Interviewer: How does a binder grip a mostly helical surface where acidic side chains lie beside alanines, leucines and a phenylalanine? It has to cover the nonpolar groups without stranding the charges away from water. The target here is a response regulator receiver domain protein, and the binder is a nanobody.

Target sequence: MPKRILLVDDNRDIADALAALVEFEGHQARCAADGQEALLVAGSFLPELAFVDWTLPDMSGGDLVGQLRLNPALSSTRYVLLSGHIDPDITARAAAAGFDKCLMKPVRLEDLLACL

Starting nanobody: DVQLVESGGGLVQPGGSLRLSCAASGFLANIPLFGWFRQAPGKEREFIGSILKKSDDTFYAVSEKGRFTISRDNSKNTLYLQMNSLRPEDTAVYYCAALERIGGGTWRWYWGQGTLVTVSS

Backbone model:
Amino acid sequence: MPKRILLVDDNRDIADALAALVEFEGHQARCAADGQEALLVAGSFLPELAFVDWTLPDMSGGDLVGQLRLNPALSSTRYVLLSGHIDPDITARAAAAGFDKCLMKPVRLEDLLACL
Amino acid sequence: DVQLVESGGGLVQPGGSLRLSCAASGFLANIPLFGWFRQAPGKEREFIGSILKKSDDTFYAVSEKGRFTISRDNSKNTLYLQMNSLRPEDTAVYYCAALERIGGGTWRWYWGQGTLVTVSS
């Protein structure tokens, strides 16, 4: 079943690649390069799942998810952290911020699709 | 306009190796990603892996299990797929692909004509 997926990463080429591959697999995807863009896109696209880098140019990924969770239209949205480093501190902070799962970068396409 | 030409397909025995090439030409400025796909008879086209044009970062389908390696020769706009430990289930037409960033949040895939790889005793 097709899903609406948001990818938030300031590396445009990585975001474009993952989004295009997700759409090749039969889903819909949108990208955002920072937190402000992600807030605007999510408000109209209404993603069912968002993959969010922890470090964004204008805010943390945790701050972003905190703000997205205030939007009632996104009440069923799931959030997955993409991080180049995972340890118990990062995992605890991600859970507190509202992330449902963490994936280690570099992310394999199959692992990304398994979260759908 | 982008053109992709695959070569290097052929007959190989199980356990063998094969290296596919893809020559890319045309307007490549808006191409962030090149990839390899395959299509076995009666199956849908399947993603194998991809490589970013600027960074050479790679993404692979888990199903290849480390047997396949994608690389580029930047000076010749040539993409390679090194396939090792080949099995009969790897028999397929292999396609080179390029992803064009069109703008407005859309993308287009360009495809080569394909090169047949047959893995058989």
């Amino acid at each position: 079943m097709p899903k609406r997926i948001l990818l938030v990463d300031d590396n445009r080429d990585i975001a474009d690649a993952l989004a295009a591959l997700v759409e090749f697999e039969g889903h819909q995807a949108r990208c955002a390069a920072d937190g402000q863009e992600a807030l605007l896109v999510a408000g109209s696209f209404l993603p069912e799942l968002a993959f969010v880098d922890w470090t964004l140019p204008d805010m943390s990924g945790g701050d972003l998810v905190g703000q997205l969770r205030l939007n009632p239209a996104l009440s069923s949205t799931r959030y997955v952290l993409l991080s180049g480093h995972i340890d118990p501190d990062i995992t605890a902070r991600a859970a507190a911020a509202g992330f449902d799962k963490c994936l280690m970068k570099p992310v394999r396409l199959e692992d990304l699709l398994a979260c759908l | 306009d982008v053109q992709l030409v695959e070569s290097g397909g052929g007959l190989v025995q199980p356990g063998g190796s094969l290296r596919l090439s893809c020559a890319a030409s045309g307007f490549l400025a808006n191409i962030p990603l090149f990839g390899w796909f395959r299509q076995a008879p009666g199956k849908e086209r399947e993603f194998i892996g991809s490589i970013l044009k600027k960074s050479d970062d790679t993404f692979y389908a888990v199903s290849e299990k480390g047997r396949f390696t994608i690389s580029r020769d930047n000076s010749k706009n040539t993409l390679y797929l090194q396939m090792n430990s080949l099995r009969p289930e790897d028999t397929a037409v292999y396609y080179c692909a390029a992803l064009e960033r069109i703008g407005g949040g859309t993308w287009r895939w360009y495809w080569g004509q394909g090169t047949l790889v047959t893995v058989s005793s």

Designer: All the structures and outcomes here are computed predictions, and none comes from an assay. Numbering runs sequentially along each chain, not by an antibody scheme.

In the starting model, the binder's CDR1 rests Pro32 on target Asp13 and Leu33 on target Ala17. In CDR3, Arg101 forms salt bridges with target Asp13 and Asp16, while Leu99, Trp107 and Trp109 gather around target Ala20. Framework residues cover target Leu21, Phe24 and Leu109. Each design is compared with the best so far, the incumbent.

Interviewer: Would p.Leu33Trp make the binder better?

Designer: Probably not; it looks far worse. Leucine sits against target Ala17, whereas the tryptophan design has no reliable modelled placement. The indole may be too bulky to fit against the helix.

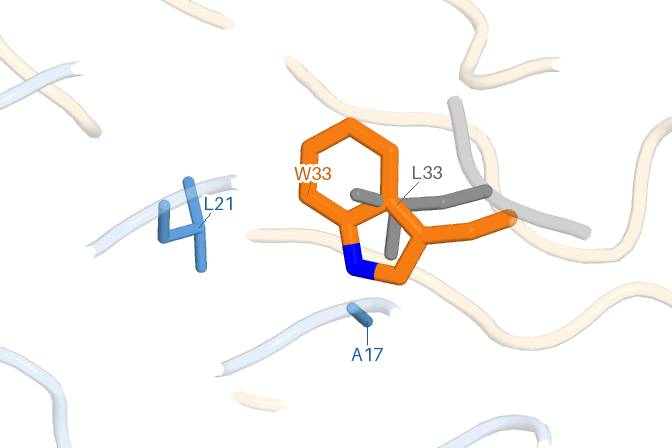
p.Leu33Trp near target Ala17 and Leu21, with the old side chain gray, the new one orange and target residues blue. These views use one predicted model apiece and draw its polar contacts as dashes; the text counts only contacts that most of the models share.

Interviewer: Does p.Trp109Asp raise, lower or preserve binding?

Designer: It lowers predicted binding sharply. Binder Trp109 covers target Ala20 and Leu21, and with aspartate no convincing complex emerges. A small charged group is presumably a poor substitute for a broad ring on this nonpolar patch.

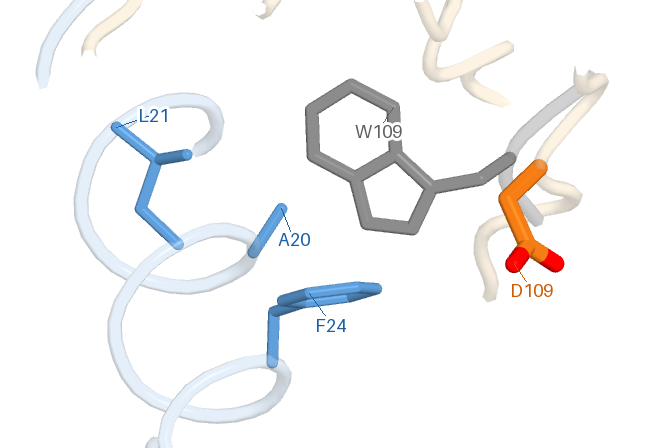
p.Trp109Asp with target Ala20, Leu21 and Phe24.

Interviewer: Is p.Ser50Ile/p.Leu52Tyr likely to hurt the interaction?

Designer: Yes, it likely does. In the incumbent's CDR2, Ser50 only grazes target Leu21, and Leu52 brushes target Asp13, Ile14 and Ala17. With both enlarged, the binder's placement becomes uncertain. Crowding is possible, but neither mutation can be blamed alone.

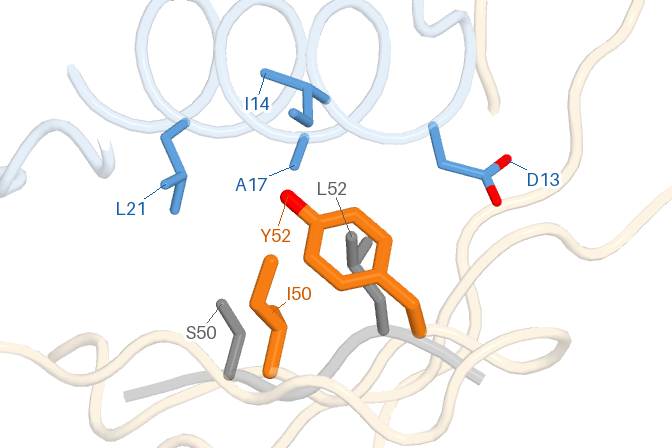
p.Ser50Ile/p.Leu52Tyr with target Asp13, Ile14, Ala17 and Leu21.

Interviewer: Would p.Leu33Thr improve the binder?

Designer: Probably not; it looks much worse. Leucine's contact with target Ala17 gives way to a complex too uncertain to read. Threonine is shorter, polar and branched next to the backbone, any of which might spoil the fit.

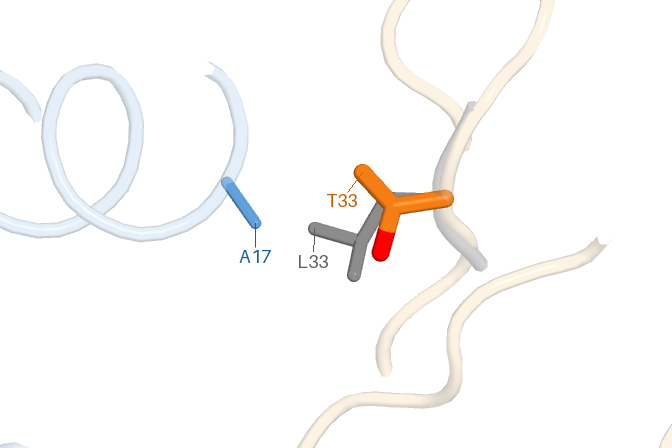
p.Leu33Thr laid onto the incumbent's pose, beside target Ala17.

Interviewer: Does p.Gly105Asn raise, lower or preserve binding?

Designer: It raises predicted binding, and this design becomes the incumbent. Glycine at this CDR3 position has no steady contact. Asparagine lies against target Arg30 and hydrogen-bonds to the backbone of target Cys31, so its amide probably helps by tying the loop to a strand. Elsewhere, binder Val62 loses its backbone hydrogen bond to target Glu110, and binder Arg101 comes near the like charge of target Arg12.

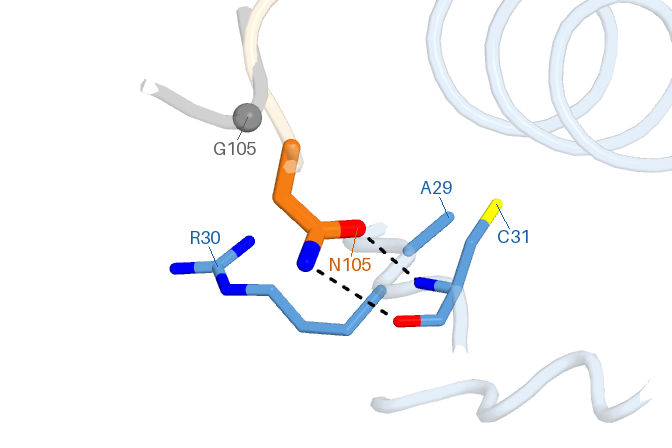
p.Gly105Asn with target Ala29, Arg30 and Cys31.

Interviewer: Is p.Arg101Tyr likely to hurt?

Designer: Yes, the prediction is much worse. Although near target Arg12, the incumbent's Arg101 lies against target Asp16 and forms a salt bridge with it. The tyrosine design has no dependable pose, plausibly because a neutral ring cannot replace that charge pairing.

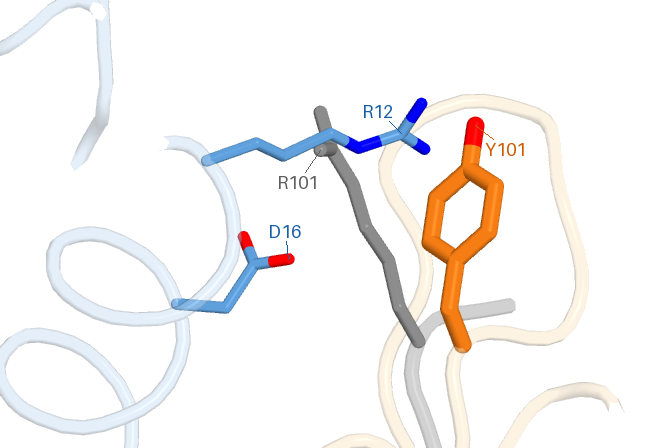
p.Arg101Tyr laid onto the incumbent's pose, beside target Arg12 and Asp16.

Interviewer: Would p.Pro32Val/p.Lys54Asn make the binder better?

Designer: Probably, yes, and both mutations carry forward. Binder Val32 rests on target Asp13 as proline does, while Asn54 in CDR2, like lysine, hardly reaches that aspartate. The contacts do not explain the gain, and neither mutation can take the credit alone.

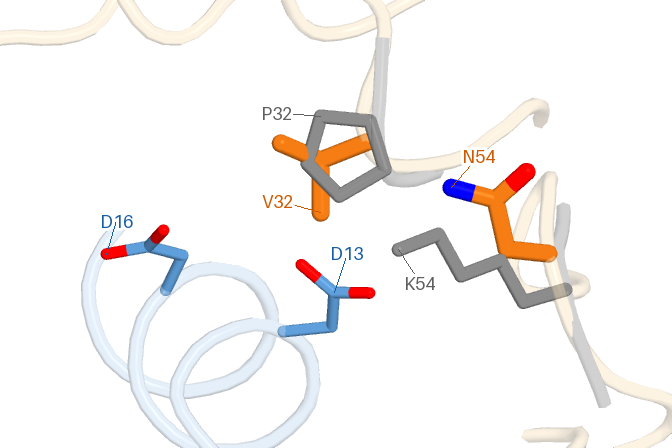
p.Pro32Val/p.Lys54Asn with target Asp13 and Asp16.

Interviewer: Does p.Arg101Ser raise, lower or preserve binding?

Designer: It lowers modelled binding greatly. The salt bridges to target Asp13 and Asp16 give way to a hydrogen bond with Asp16. Binder Val32 also leaves target Asp13, and binder Gly104 loses a backbone hydrogen bond to target Arg12. A short, neutral hydroxyl seems insufficient for this acidic patch.

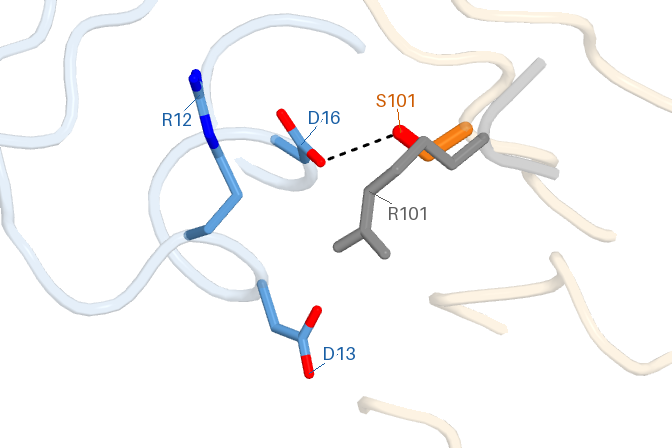
p.Arg101Ser with target Arg12, Asp13 and Asp16.

Interviewer: Is p.Leu52Arg likely to harm the interaction?

Designer: Yes, probably severely. In the incumbent, Leu52 now leans on target Asp13. Arginine might seem a natural partner for that acid, yet no trustworthy pose results. A nearby opposite charge apparently does not suffice, perhaps because the longer side chain cannot fit.

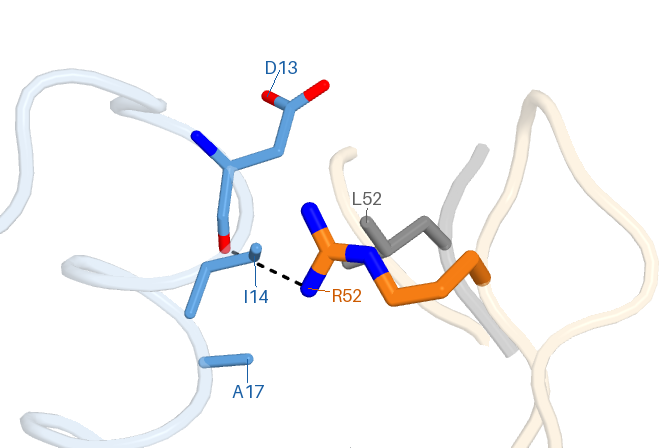
p.Leu52Arg with target Asp13, Ile14 and Ala17.

Interviewer: Would p.Arg101Val/p.Trp107Leu be an improvement?

Designer: Probably not; it looks far worse. Binder Arg101 supplies the salt bridges, while Trp107 hydrogen-bonds to target Asp16 and spreads over it and target Ala19, Ala20, Glu23 and Cys31. The aliphatic replacements offer neither the charge nor the indole, and the binder cannot be placed with confidence. The cost of losing tryptophan alone remains unknown.

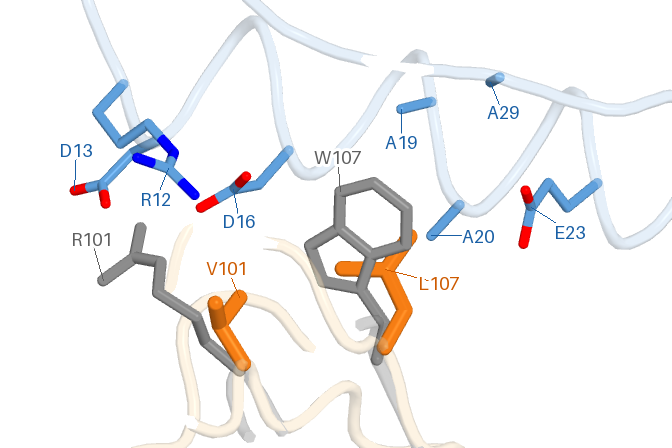
p.Arg101Val/p.Trp107Leu laid onto the incumbent's pose, with target residues including Asp13, Asp16, Ala19, Ala20 and Glu23.

Interviewer: Does p.Leu33Met raise, lower or preserve binding?

Designer: It raises predicted binding, giving a new incumbent. Methionine keeps the contact with target Ala17 and extends to target Leu21, which binder Phe59 now also touches. Its flexible, unbranched chain probably follows the nonpolar helix face farther than leucine can.

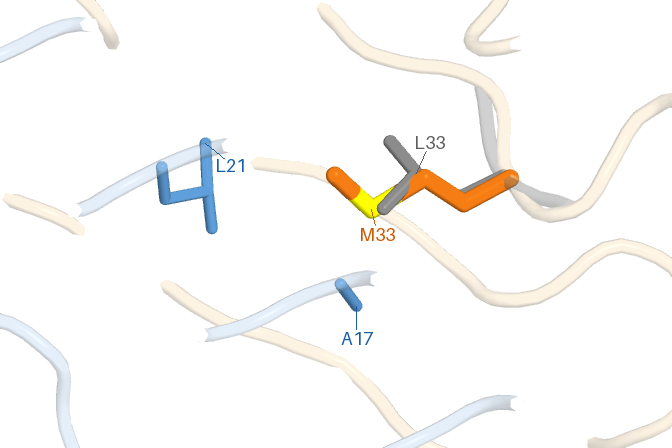
p.Leu33Met with target Ala17 and Leu21.

Interviewer: Is p.Arg101Glu likely to hurt?

Designer: Yes, a large loss is expected. Arginine pairs with target Asp13 and Asp16, whereas the glutamate design settles into no clear pose. Repulsion from those acids probably outweighs any attraction to target Arg12.

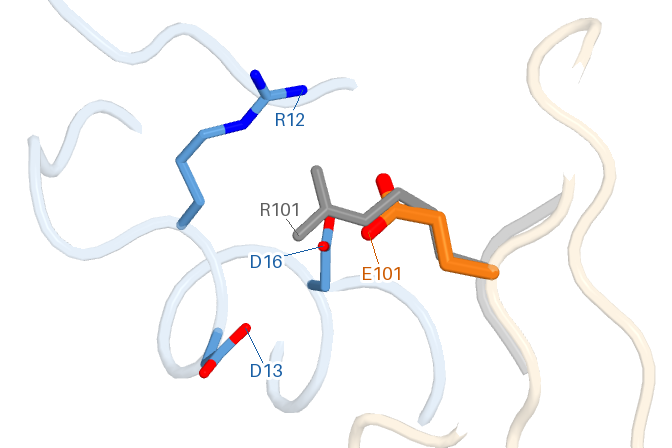
p.Arg101Glu laid onto the incumbent's pose, beside target Arg12, Asp13 and Asp16.

Interviewer: Would p.Met33Ala make the binder better?

Designer: Probably not; it looks worse. Alanine only skims target Ala17 and misses Leu21, and binder Phe59 loses its hold on both. This suggests that methionine supports its neighbour's packing as well as providing its own.

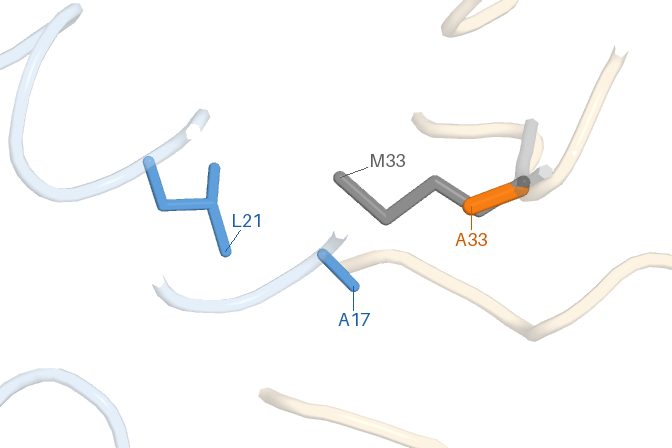
p.Met33Ala with target Ala17 and Leu21.

Interviewer: Does p.Arg101Asp raise, lower or preserve binding?

Designer: It lowers computed binding steeply. The salt bridges vanish, and the new carboxylate sits close to target Asp16, where repulsion is likely. Together with the other replacements here, that points to a need for positive charge with reach.

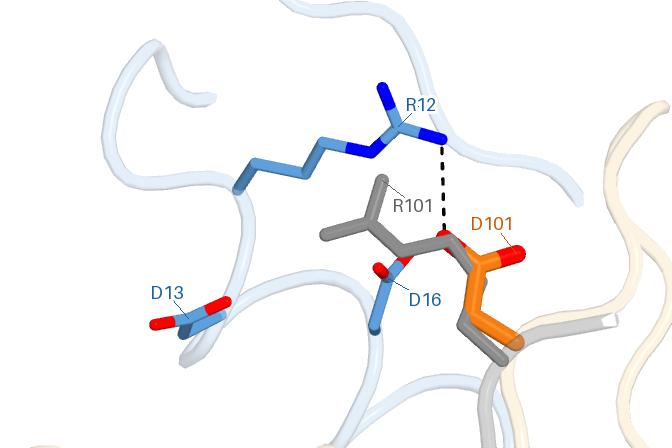
p.Arg101Asp with target Arg12, Asp13 and Asp16.

Interviewer: Is p.Val32Leu likely to weaken the interaction?

Designer: No, it probably stays about the same, so the incumbent keeps valine. Leucine retains target Asp13 and adds Asp16 and Ala17. Binder Asp57 meets target Ile14, and binder Arg101 is no longer close to target Arg12, but binder Trp107 loses its hydrogen bond to target Asp16. The gains and the loss may cancel.

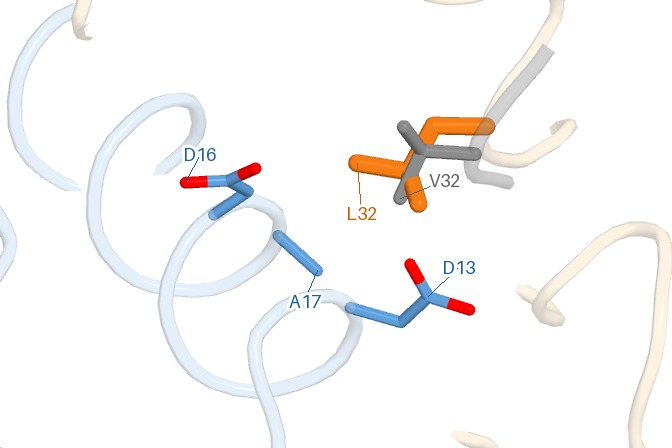
p.Val32Leu with target Asp13, Asp16 and Ala17.

Interviewer: Would p.Met33Val improve the binder?

Designer: Probably not; it looks far worse. Valine touches target Ala17 but not Leu21, and binder Phe59 comes off target Ala17. Lost reach cannot be everything, since the smaller alanine costs less. Valine and threonine both branch at the beta carbon, a shape this position may tolerate poorly.

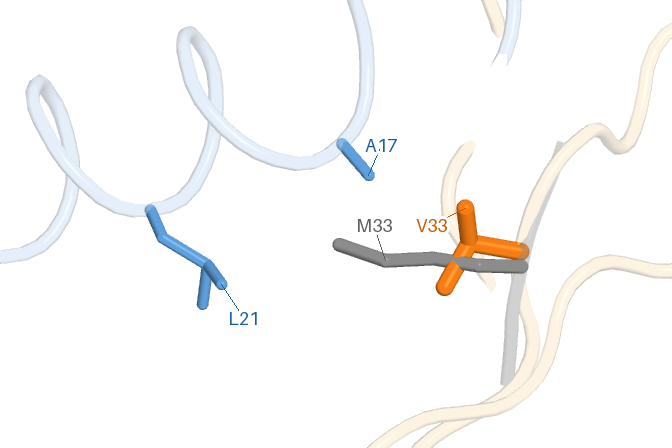
p.Met33Val with target Ala17 and Leu21.

Interviewer: Does p.Val32Trp raise, lower or preserve binding?

Designer: It lowers predicted binding. Where valine touches target Asp13, tryptophan lies over target Asp16, Ala17 and Ala20. Binder Trp109 gains contact with target Phe24, but binder Leu99 loses target Ala20, and the hydrogen bonds from binder Asn105 and Trp107 disappear. The large ring seems to win its space at CDR3's expense.

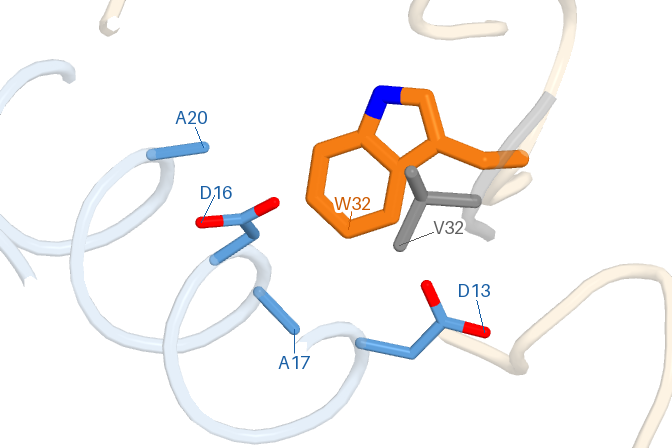
p.Val32Trp with target Asp13, Asp16, Ala17 and Ala20.

Interviewer: Is p.Leu52Trp likely to hurt?

Designer: Yes, the predicted loss is large. Tryptophan extends leucine's contact with target Asp13 to Ile14 and Ala17. Binder Phe59 gains target Arg108 and Leu109, and binder Asn105 settles against target Cys31. However, binder Val32, Met33 and Phe47 lose target Asp13, Leu21 and Leu109, respectively. The added bulk appears to shift the interface away from a better fit.

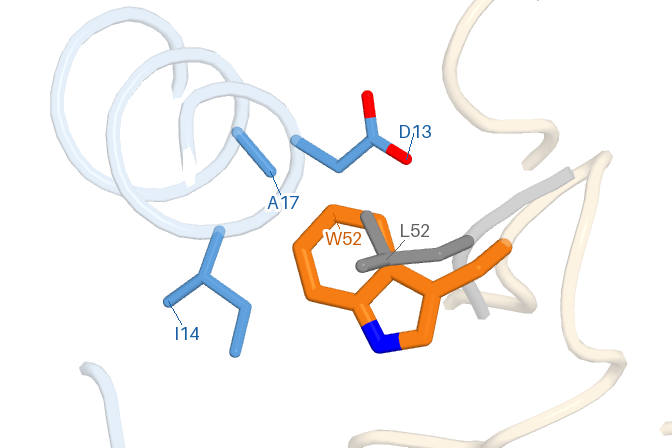
p.Leu52Trp with target Asp13, Ile14 and Ala17.

Interviewer: Which design ranks best overall?

Designer: The one carrying p.Pro32Val/p.Leu33Met/p.Lys54Asn/p.Gly105Asn. It is predicted to bind far better than the start, and its interface is modelled with confidence.

Its sequence: DVQLVESGGGLVQPGGSLRLSCAASGFLANIVMFGWFRQAPGKEREFIGSILKNSDDTFYAVSEKGRFTISRDNSKNTLYLQMNSLRPEDTAVYYCAALERIGGNTWRWYWGQGTLVTVSS

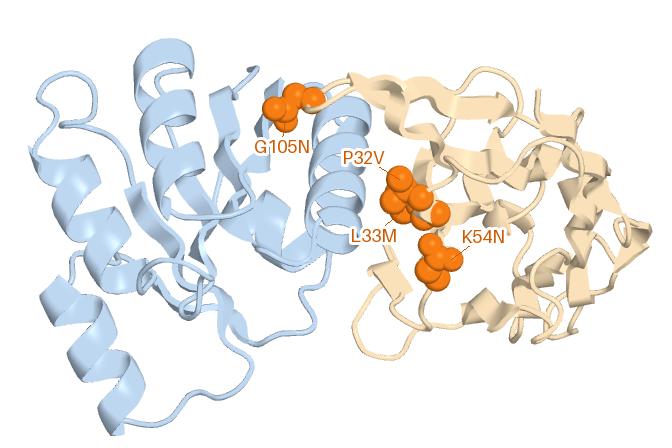
The whole final complex, with the target pale blue, the binder pale orange and side chains that differ from the start as orange spheres.

Interviewer: What does this target want from a binder?

Designer: The predictions favor arginine at binder position 101, facing target Asp13 and Asp16, and asparagine at 105, reaching the backbone of target Cys31. Over target Ala17, Ala20 and Leu21, they favor nonpolar cover, with a flexible methionine at binder position 33 and tryptophan at 109.

Binder Trp107, Leu99 and Phe59 extend that cover, while framework Phe37, Phe47 and Trp111 surround target Phe24, although no design isolates their contributions. Moderate aliphatic side chains suit the area by target Asp13: valine or leucine at binder position 32, and leucine at 52.

On the binder, the predictions argue against neutral or acidic residues at 101, aspartate at 109, small or beta-branched residues at 33, arginine at 52, and tryptophan at 32, 33 or 52. They favor added contact when it leaves the main salt bridges and neighbouring packing in place.